# Fitting a nanobody to molybdopterin synthase

A tyrosine sits in a loop of our target, the molybdopterin synthase catalytic subunit from Pseudomonadota. The starting nanobody surrounds it with framework residues and all three of its binding loops, CDR1, CDR2 and CDR3.

Target sequence: MIRVQQGKFDVGAEMAEICEGDFAVGGIASFVGVVRDTGSGPDGFMTLEHYPGMTERKLADIEQQARARWDLANVLIVHRYGKLAVGEQIVLVITASAHRDAH

Starting nanobody: QVQLVESGGGLVQAGGSLRLSCAASGRTSSIDIMGWFRQAPGKERDIVAAIDPDGGSTYYADSVKGRFTISRDNAKNTVYLQMNSLKPEDTAVYYCNALSLLGLDDPDLQSWGQGTQVTVSS

Computed backbone of the complex, before any changes:
């Protein structure tokens, strides 16, 4: 599943949902990307552009590449856009598999 | 880090043509989408066109469809914007943007060029 959104996400809630009802899952991996301080200090911002349609298709291609390489039961990608403060979460990737080493 | 350098702007009469270039350098393998934006005086920065360098998919704002063409030369890490049938309302600073989704190889996610001025006189 791919979501491109302006709003924040809840990592714990998303991890719980991705595993709901799937008792064959043996491992979950997550990656959370955050806004870095690139010289503006902790009060800085970035405005991340969204290319509607293209962003979603490119993320789907990235998921397909991961599924071609690993046996993944479930995949969630959440990618934010818009004005984001330093330290805010931007990207969540959750992968679920029967193998603990997949991701 | 990705660096972007725009060129090809200038002064042109209405009905004329210009070709903008955006040369990318640095971690160019991390780029997922490239696009052109423009900012007219007193207005917000707006998308003009975008391209997926790997798949060749393109996007155009309605105001430029049929007049502008985005293209790429992956060997040179360069994206072009061919602007035909230019109108005074196309006058703006044109910016190149590069987006690296997920940030796995480049945590900055996004890079902007310095901009190139396009002025269309009537």
């Amino acid at each position: 599943m791919i979501r491109v959104q302006q709003g924040k996400f809840d990592v714990g809630a998303e991890m719980a949902e991705i595993c709901e009802g799937d008792f064959a899952v043996g491992g979950i991996a997550s990656f959370v990307g955050v806004v870095r301080d690139t010289g503006s200090g902790p009060d800085g911002f970035m405005t991340l552009e969204h290319y509607p349609g293209m962003t979603e298709r490119k993320l789907a291609d990235i998921e397909q590449q991961a599924r071609a390489r690993w046996d993944l039961a479930n995949v969630l990608i959440v990618h934010r856009y818009g004005k984001l403060a330093v330290g805010e979460q931007i990207v969540l990737v959750i992968t679920a598999s029967a193998h603990r080493d997949a991701h | 880090q990705v660096q972007l350098v725009e060129s090809g702007g200038g002064l042109v009469q209405a009905g004329g043509s210009l070709r903008l270039s955006c040369a990318a350098s640095g971690r160019t393998s991390s780029i997922d989408i490239m696009g052109w934006f423009r900012q007219a005086p007193g207005k917000e920065r707006d998308i003009v066109a975008a391209i997926d360098p790997d798949g060749g998919s393109t996007y155009y704002a309605d105001s430029v469809k049929g007049r502008f063409t985005i293209s790429r030369d992956n060997a040179k890490n360069t994206v072009y914007l061919q602007m035909n049938s230019l109108k005074p309302e196309d006058t703006a600073v044109y910016y190149c943007n590069a987006l690296s989704l997920l940030g796995l190889d480049d945590p900055d996610l996004q890079s902007w060029g310095q901009g190139t001025q396009v002025t269309v006189s009537s």

That tyrosine is target Y51, with numbering sequential along each chain rather than by an antibody scheme. All structures and binding outcomes here are predictions, with no affinity measurements behind them. Replacements are always in the nanobody, and each mutant is built from and compared with the parent, the best design so far.

## 1. I33E+S57D

In CDR1, I33 rests against target Y51 and M54, while S57 in CDR2 grazes target M54 and R57. The pair is computed to be neutral, so the parent stays. E33 hydrogen-bonds to target T55 and D57 forms a salt bridge with target R57, but lost CDR3 packing may offset these gains.

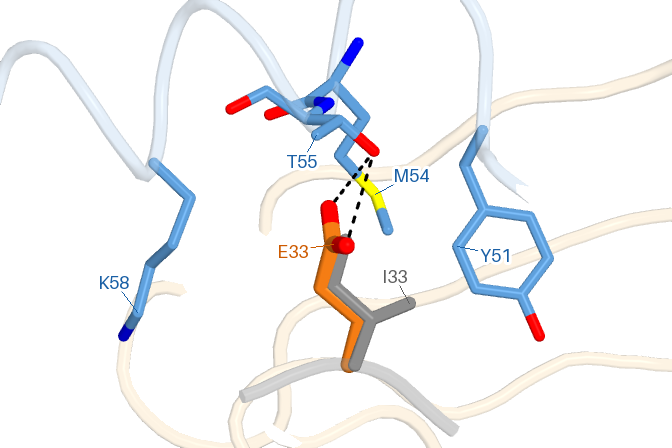
I33E beside target Y51, M54 and T55, with the old side chain gray, the new one orange and target residues blue. The close-ups each come from a single predicted structure, whose polar contacts are dashed; the description keeps to bonds found in a majority of the models.

## 2. D54N+L102I

D54 in CDR2 forms a salt bridge with target K58. L102 in CDR3 touches target L59, I62, V91 and V93, and its backbone bonds to target H79. Binding is about as likely, by the model, and neither replacement is kept. The bridge goes, I102 shifts toward target F31, and nanobody L101 takes over the backbone bond, perhaps compensating.

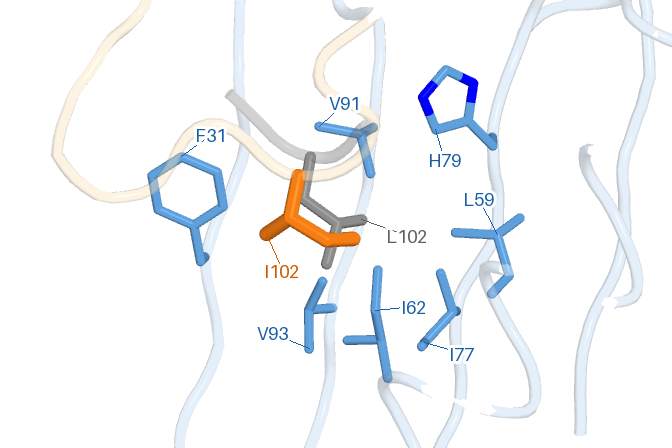
L102I among target F31, I62, H79 and V93.

## 3. I51F+Y59I

Both original CDR2 residues only brush target M54. The computed effect is negligible, and the parent stands. I59 settles against target Y51 and M54, but F51 stays peripheral and nanobody L101 loses touch with target T55, possibly an even trade.

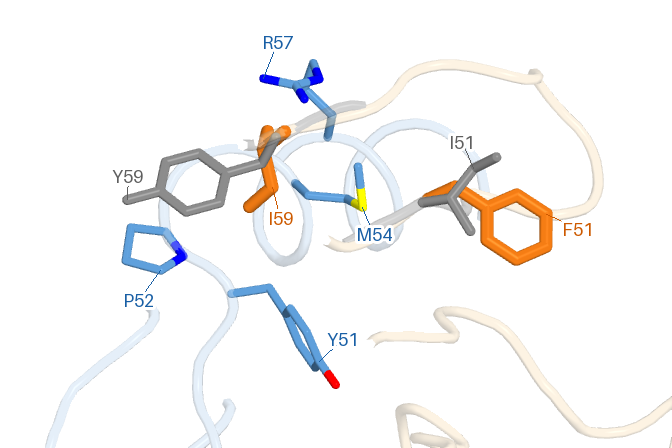
Y59I and I51F near target Y51, P52 and M54.

## 4. Y59K+L109E

Y59 skims target M54, and L109 in CDR3 lies on target L48 and I90. By the model, this mutant is no more or less likely to bind, and it is set aside. K59 leans on target M54 and E109 keeps the leucine's partners, probably through the nonpolar stems of these charged side chains.

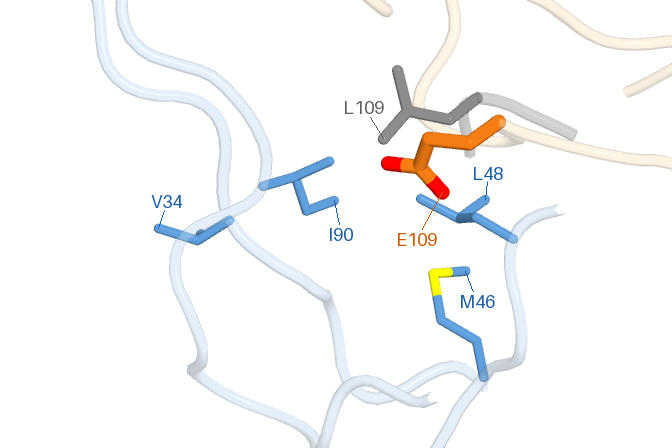
L109E beside target L48 and I90.

## 5. A50G+G55S

In CDR2, A50 contacts target Y51 and M54, while G55 has no lasting partner. The pair is computed to be favorable and becomes the parent. G50 hardly reaches the target and S55 stays free. Nanobody Y59 now meets target P52, although CDR3 loses some packing. Removing a methyl group may give target Y51 room, but neither replacement is tested alone.

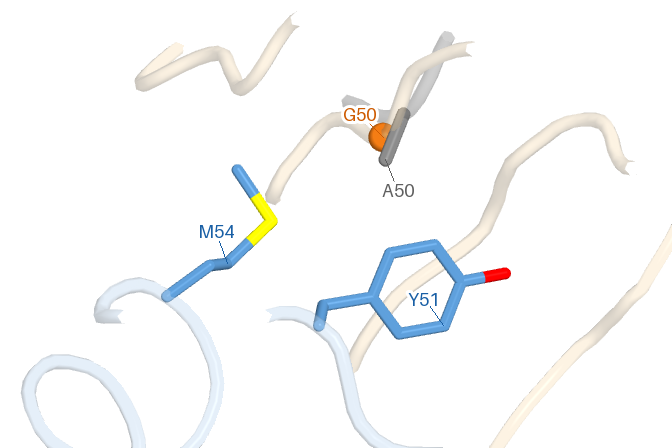
A50G next to target Y51 and M54.

## 6. I33E

In this parent, I33 touches target Y51, M54, T55 and K58. The mutant is more likely to bind, by the model, and is carried forward. E33 hydrogen-bonds to the backbone and side chain of target T55, while nanobody S57 and the T58 backbone bond to target R57. The carboxylate probably satisfies polar groups on the target helix that isoleucine cannot. Its neutral showing in mutant 1, alongside S57D and without A50G+G55S, suggests that context matters.

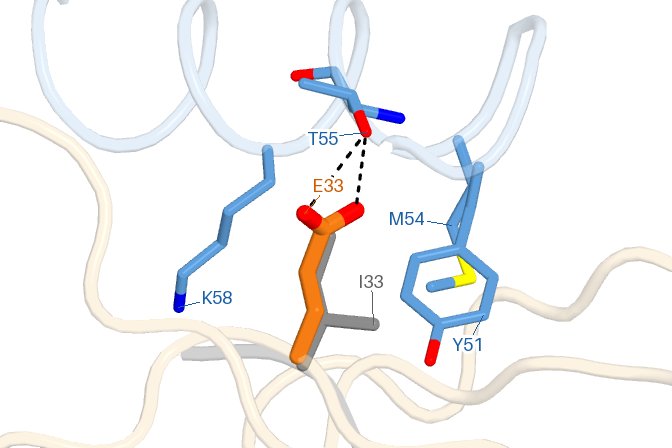
I33E with target Y51, M54, T55 and K58.

## 7. L102F+L109F

L102 sits against target L59, V91 and V93, and L109 against target L48 and I90. Together the replacements are computed to be favorable, and both join the parent. F102 adds target I62, F109 covers target G33, I90 and V91, and the nanobody L101 backbone bonds to target H79. Larger rings plausibly fill this hydrophobic surface better, though their separate shares are unknown.

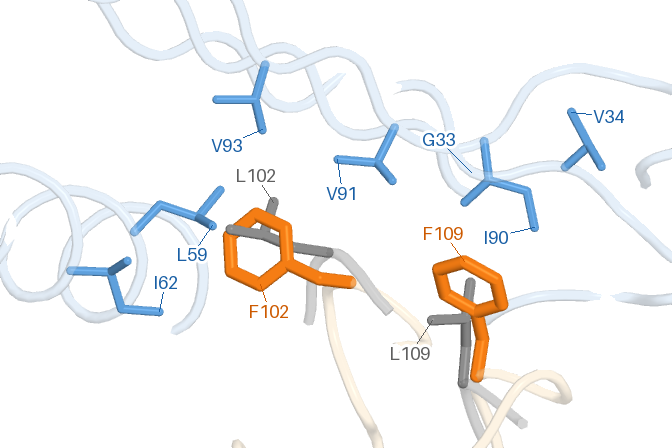
L102F and L109F among target G33, L59, I62, I90 and V91.

## 8. G50K

G50 makes only glancing contact with target Y51 and M54. With lysine here, the nanobody is far less likely to bind, by the model, so glycine stays. K50 presses on both residues, while nanobody E33 loses packing and its bond to the target T55 backbone. The long, charged side chain probably crowds its neighbor out.

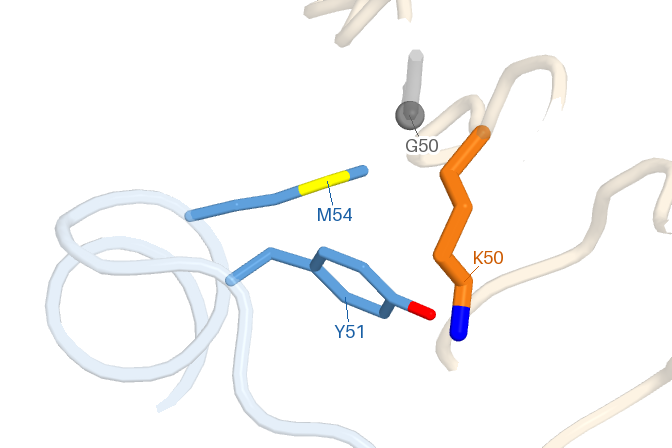
G50K beside target Y51 and M54.

## 9. E33I+F109S

E33 bonds to target T55, and F109 covers target G33, I90 and V91. This combination is computed to be strongly unfavorable and is dropped. I33 still packs but cannot make glutamate's hydrogen bonds, and little S109 scarcely reaches the surface. Either loss could contribute.

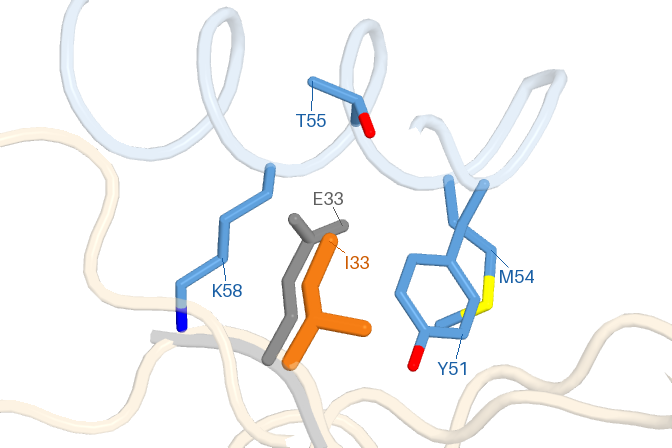
E33I near target Y51, M54 and T55.

## 10. D54E

D54 pairs with the positive charge of target K58. Lengthening it is computed to be neutral, leaving the parent unchanged. E54 makes the same salt bridge, suggesting that the flexible lysine accommodates either acid.

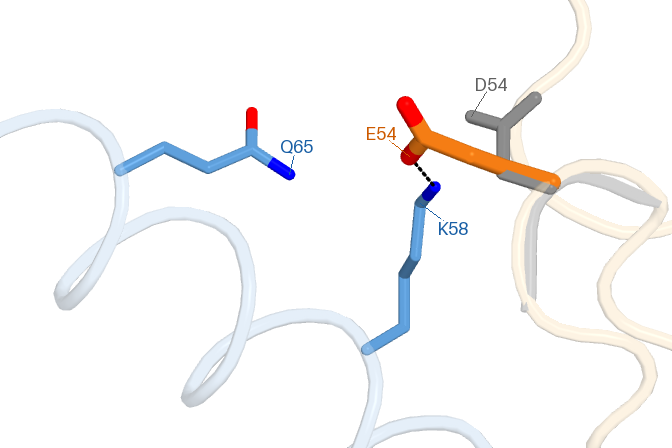
D54E with target K58 and Q65.

## 11. S57T+F109S

S57 hydrogen-bonds to target R57, while F109 lies across the target's strands. By the model, the mutant is less likely to bind, and it is discarded. Both new side chains make only faint contact, and the nanobody T58 backbone also releases target R57. Lost bonds and lost hydrophobic cover are both plausible causes.

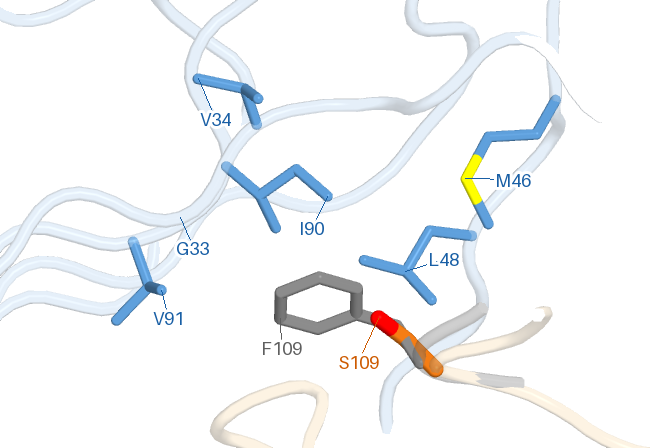
F109S near target G33, L48, I90 and V91.

## 12. L101Q+F102Y

L101 in CDR3 nestles among target T55, K58, L59 and H79, and F102 among target L59, I62, V91 and V93. The pair is computed to be highly unfavorable and is not kept. No reliable bound arrangement emerges, so new contacts cannot be read. Burying polar groups in this largely oily patch may be the cost.

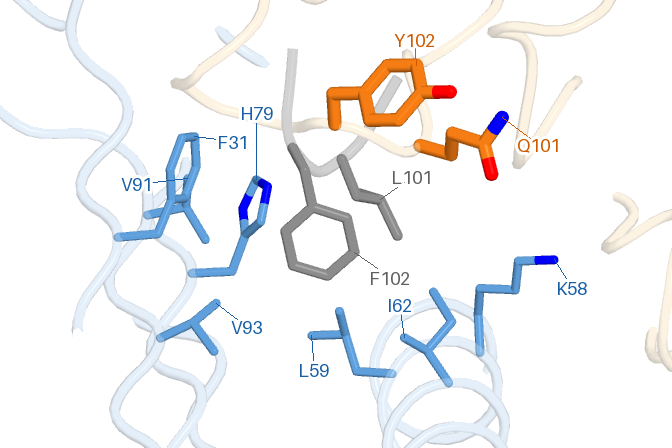
L101Q and F102Y laid onto the parent's pose, near target L59, I62, H79 and V91.

## 13. N97S+L99K

In CDR3, N97 hydrogen-bonds to target Y51 and L99 rests against it. Binding becomes much less likely, by the model, so the parent remains. S97 barely reaches the tyrosine, and K99 bonds instead to the target E49 backbone. Nanobody E33 and Q110 also lose bonds to the target backbone, suggesting that disturbing the tyrosine's surroundings has wider effects.

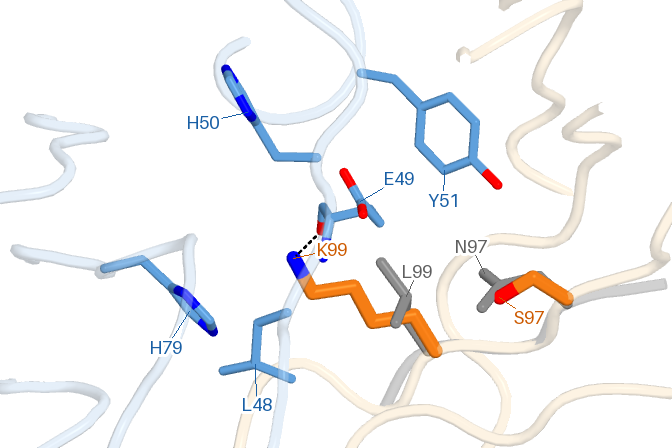
N97S and L99K around target E49 and Y51.

## 14. P107E

P107 in CDR3 leans on target R36. The replacement is computed to make little difference, and proline stays. E107 forms no salt bridge with the arginine, but the nanobody D106 backbone bonds to it, perhaps making up for the lost packing.

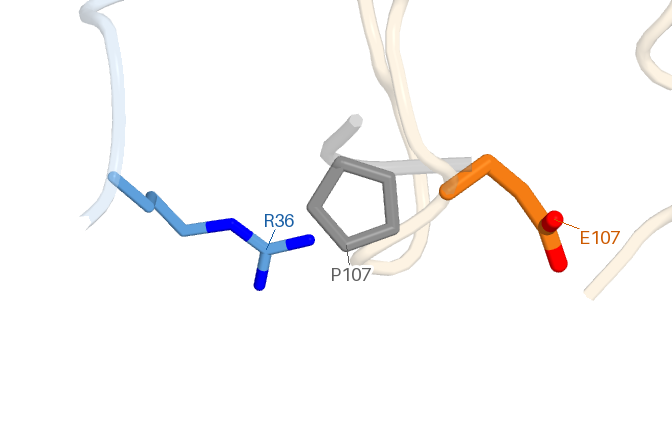
P107E beside target R36.

## 15. L104N

L104 in CDR3 touches target F31. The mutant is about as likely to bind as the parent, by the model, and is not adopted. N104 finds no stable partner, so the leucine's contact appears dispensable.

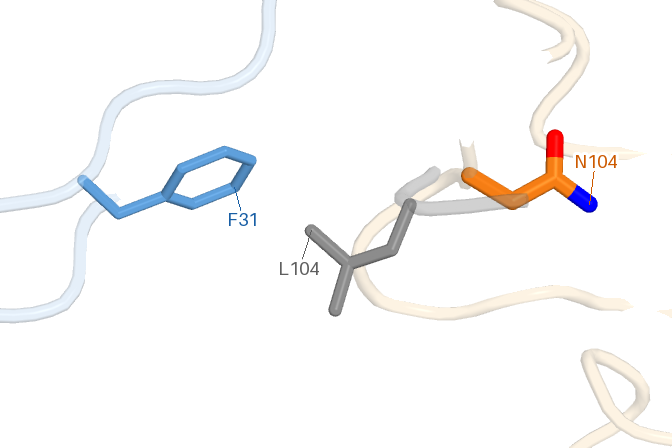
L104N near target F31.

## 16. F102D+F109S

These phenylalanines span the hydrophobic surface from target L59 and I62 to I90 and V91. Replacing both is computed to be very unfavorable, and the rings stay. D102 disengages, S109 only grazes target M46, and nanobody L101 loses its bond to target H79. A charge and a small polar group probably make poor partners for this patch.

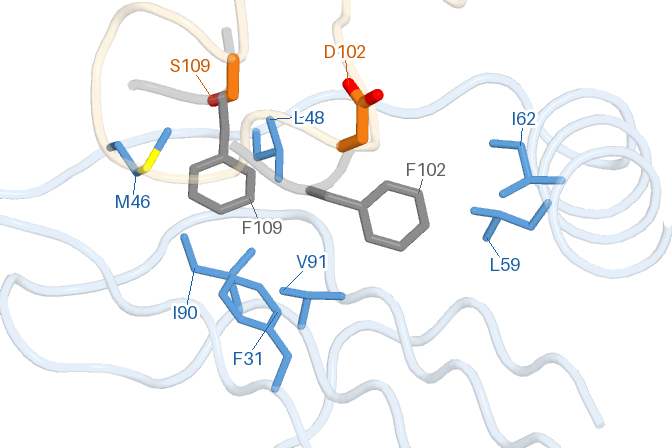
F102D and F109S with target M46, L59, I62, I90 and V91.

## 17. E33I+G50A

E33 bonds to target T55, while G50 sits at the edge of contact with target Y51 and M54. Restoring the starting residues makes binding far less likely, by the model, and the parent holds. Both pack against target Y51 and M54, yet the bonds to target T55 and R57 vanish, as does the nanobody G35 backbone bond to target Y51. The added methyl may obstruct close seating, compounding the loss of glutamate.

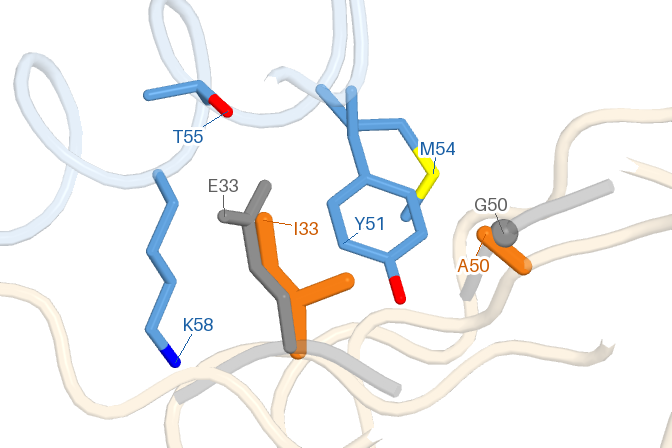
E33I and G50A beside target Y51, M54 and T55.

## 18. T58E+Q110K

The T58 backbone in CDR2 bonds to target R57. Q110 in CDR3 touches target L48 and bonds to the backbone of target T47 and E49. The mutant is computed to be sharply unfavorable and is rejected. E58 loses the R57 bond, while K110 keeps target T47 but trades the E49 backbone bond for a salt bridge. That charge pair apparently cannot repay the losses.

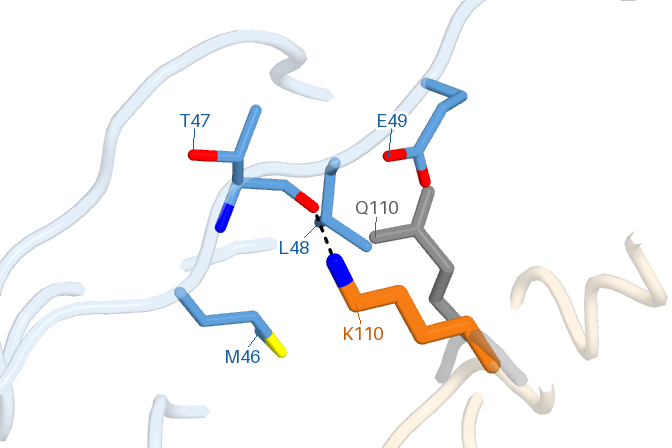
Q110K alongside target T47, L48 and E49.

## 19. E33I+F102L

E33 bonds to target T55, and F102 contacts target L59, I62, V91 and V93. This reversion is less likely to bind, by the model, and is left behind. The bonds to target T55 and R57 disappear, and L102 only skims the hydrophobic patch. Both changes may play a part.

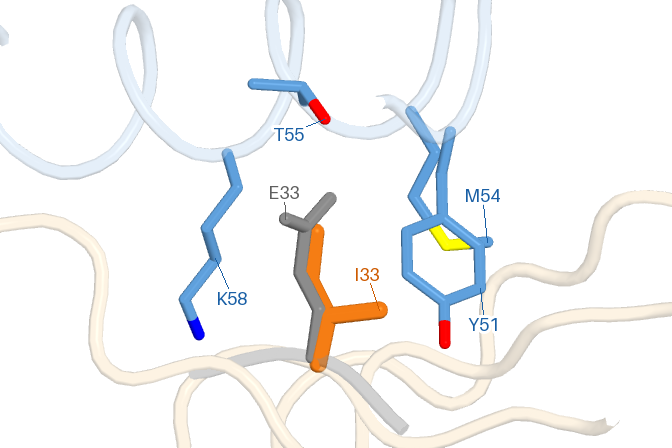
E33I among target Y51, M54, T55 and K58.

## What this target wants

The best design is mutant 7, which carries I33E+A50G+G55S+L102F+L109F. By the model, it is far more likely to bind than the start, and its interface is predicted with confidence.

Final nanobody: QVQLVESGGGLVQAGGSLRLSCAASGRTSSIDEMGWFRQAPGKERDIVAGIDPDSGSTYYADSVKGRFTISRDNAKNTVYLQMNSLKPEDTAVYYCNALSLFGLDDPDFQSWGQGTQVTVSS

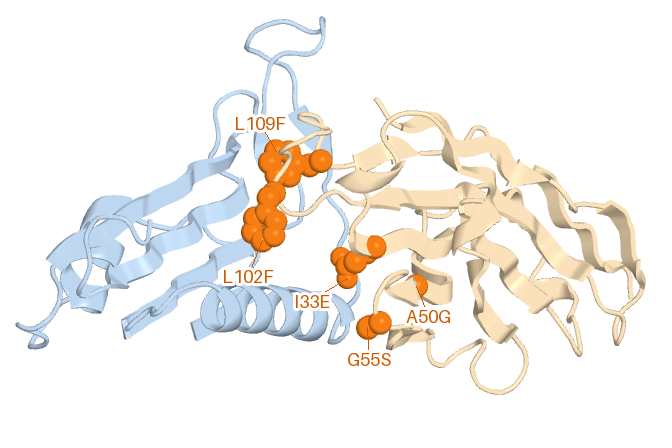
The final complex, with the target pale blue, the nanobody pale orange and side chains that differ from the start as orange spheres.

Around target Y51, the predictions favor a close, uncrowded fit: glycine at nanobody position 50, a hydrogen-bonding asparagine at 97 and a nonpolar leucine at 99. In that setting they favor glutamate at 33 to engage target T55, the only gain traced to a single replacement.

Across the target's hydrophobic helix and strand surface, they favor leucine at nanobody position 101 and phenylalanines at 102 and 109. They also favor keeping nanobody Q110 and T58, which bond to the target backbone and target R57, respectively. All of these preferences rest on paired replacements. Nanobody positions 54, 59, 104 and 107 tolerate the alternatives tried.

The predictions argue against lysine at position 50, and against combinations that strip the contacts around target Y51 or swap the CDR3 rings for polar residues. A new salt bridge is no guarantee of a computed gain: this site appears to prefer well-placed hydrogen bonds and well-covered hydrophobic surface.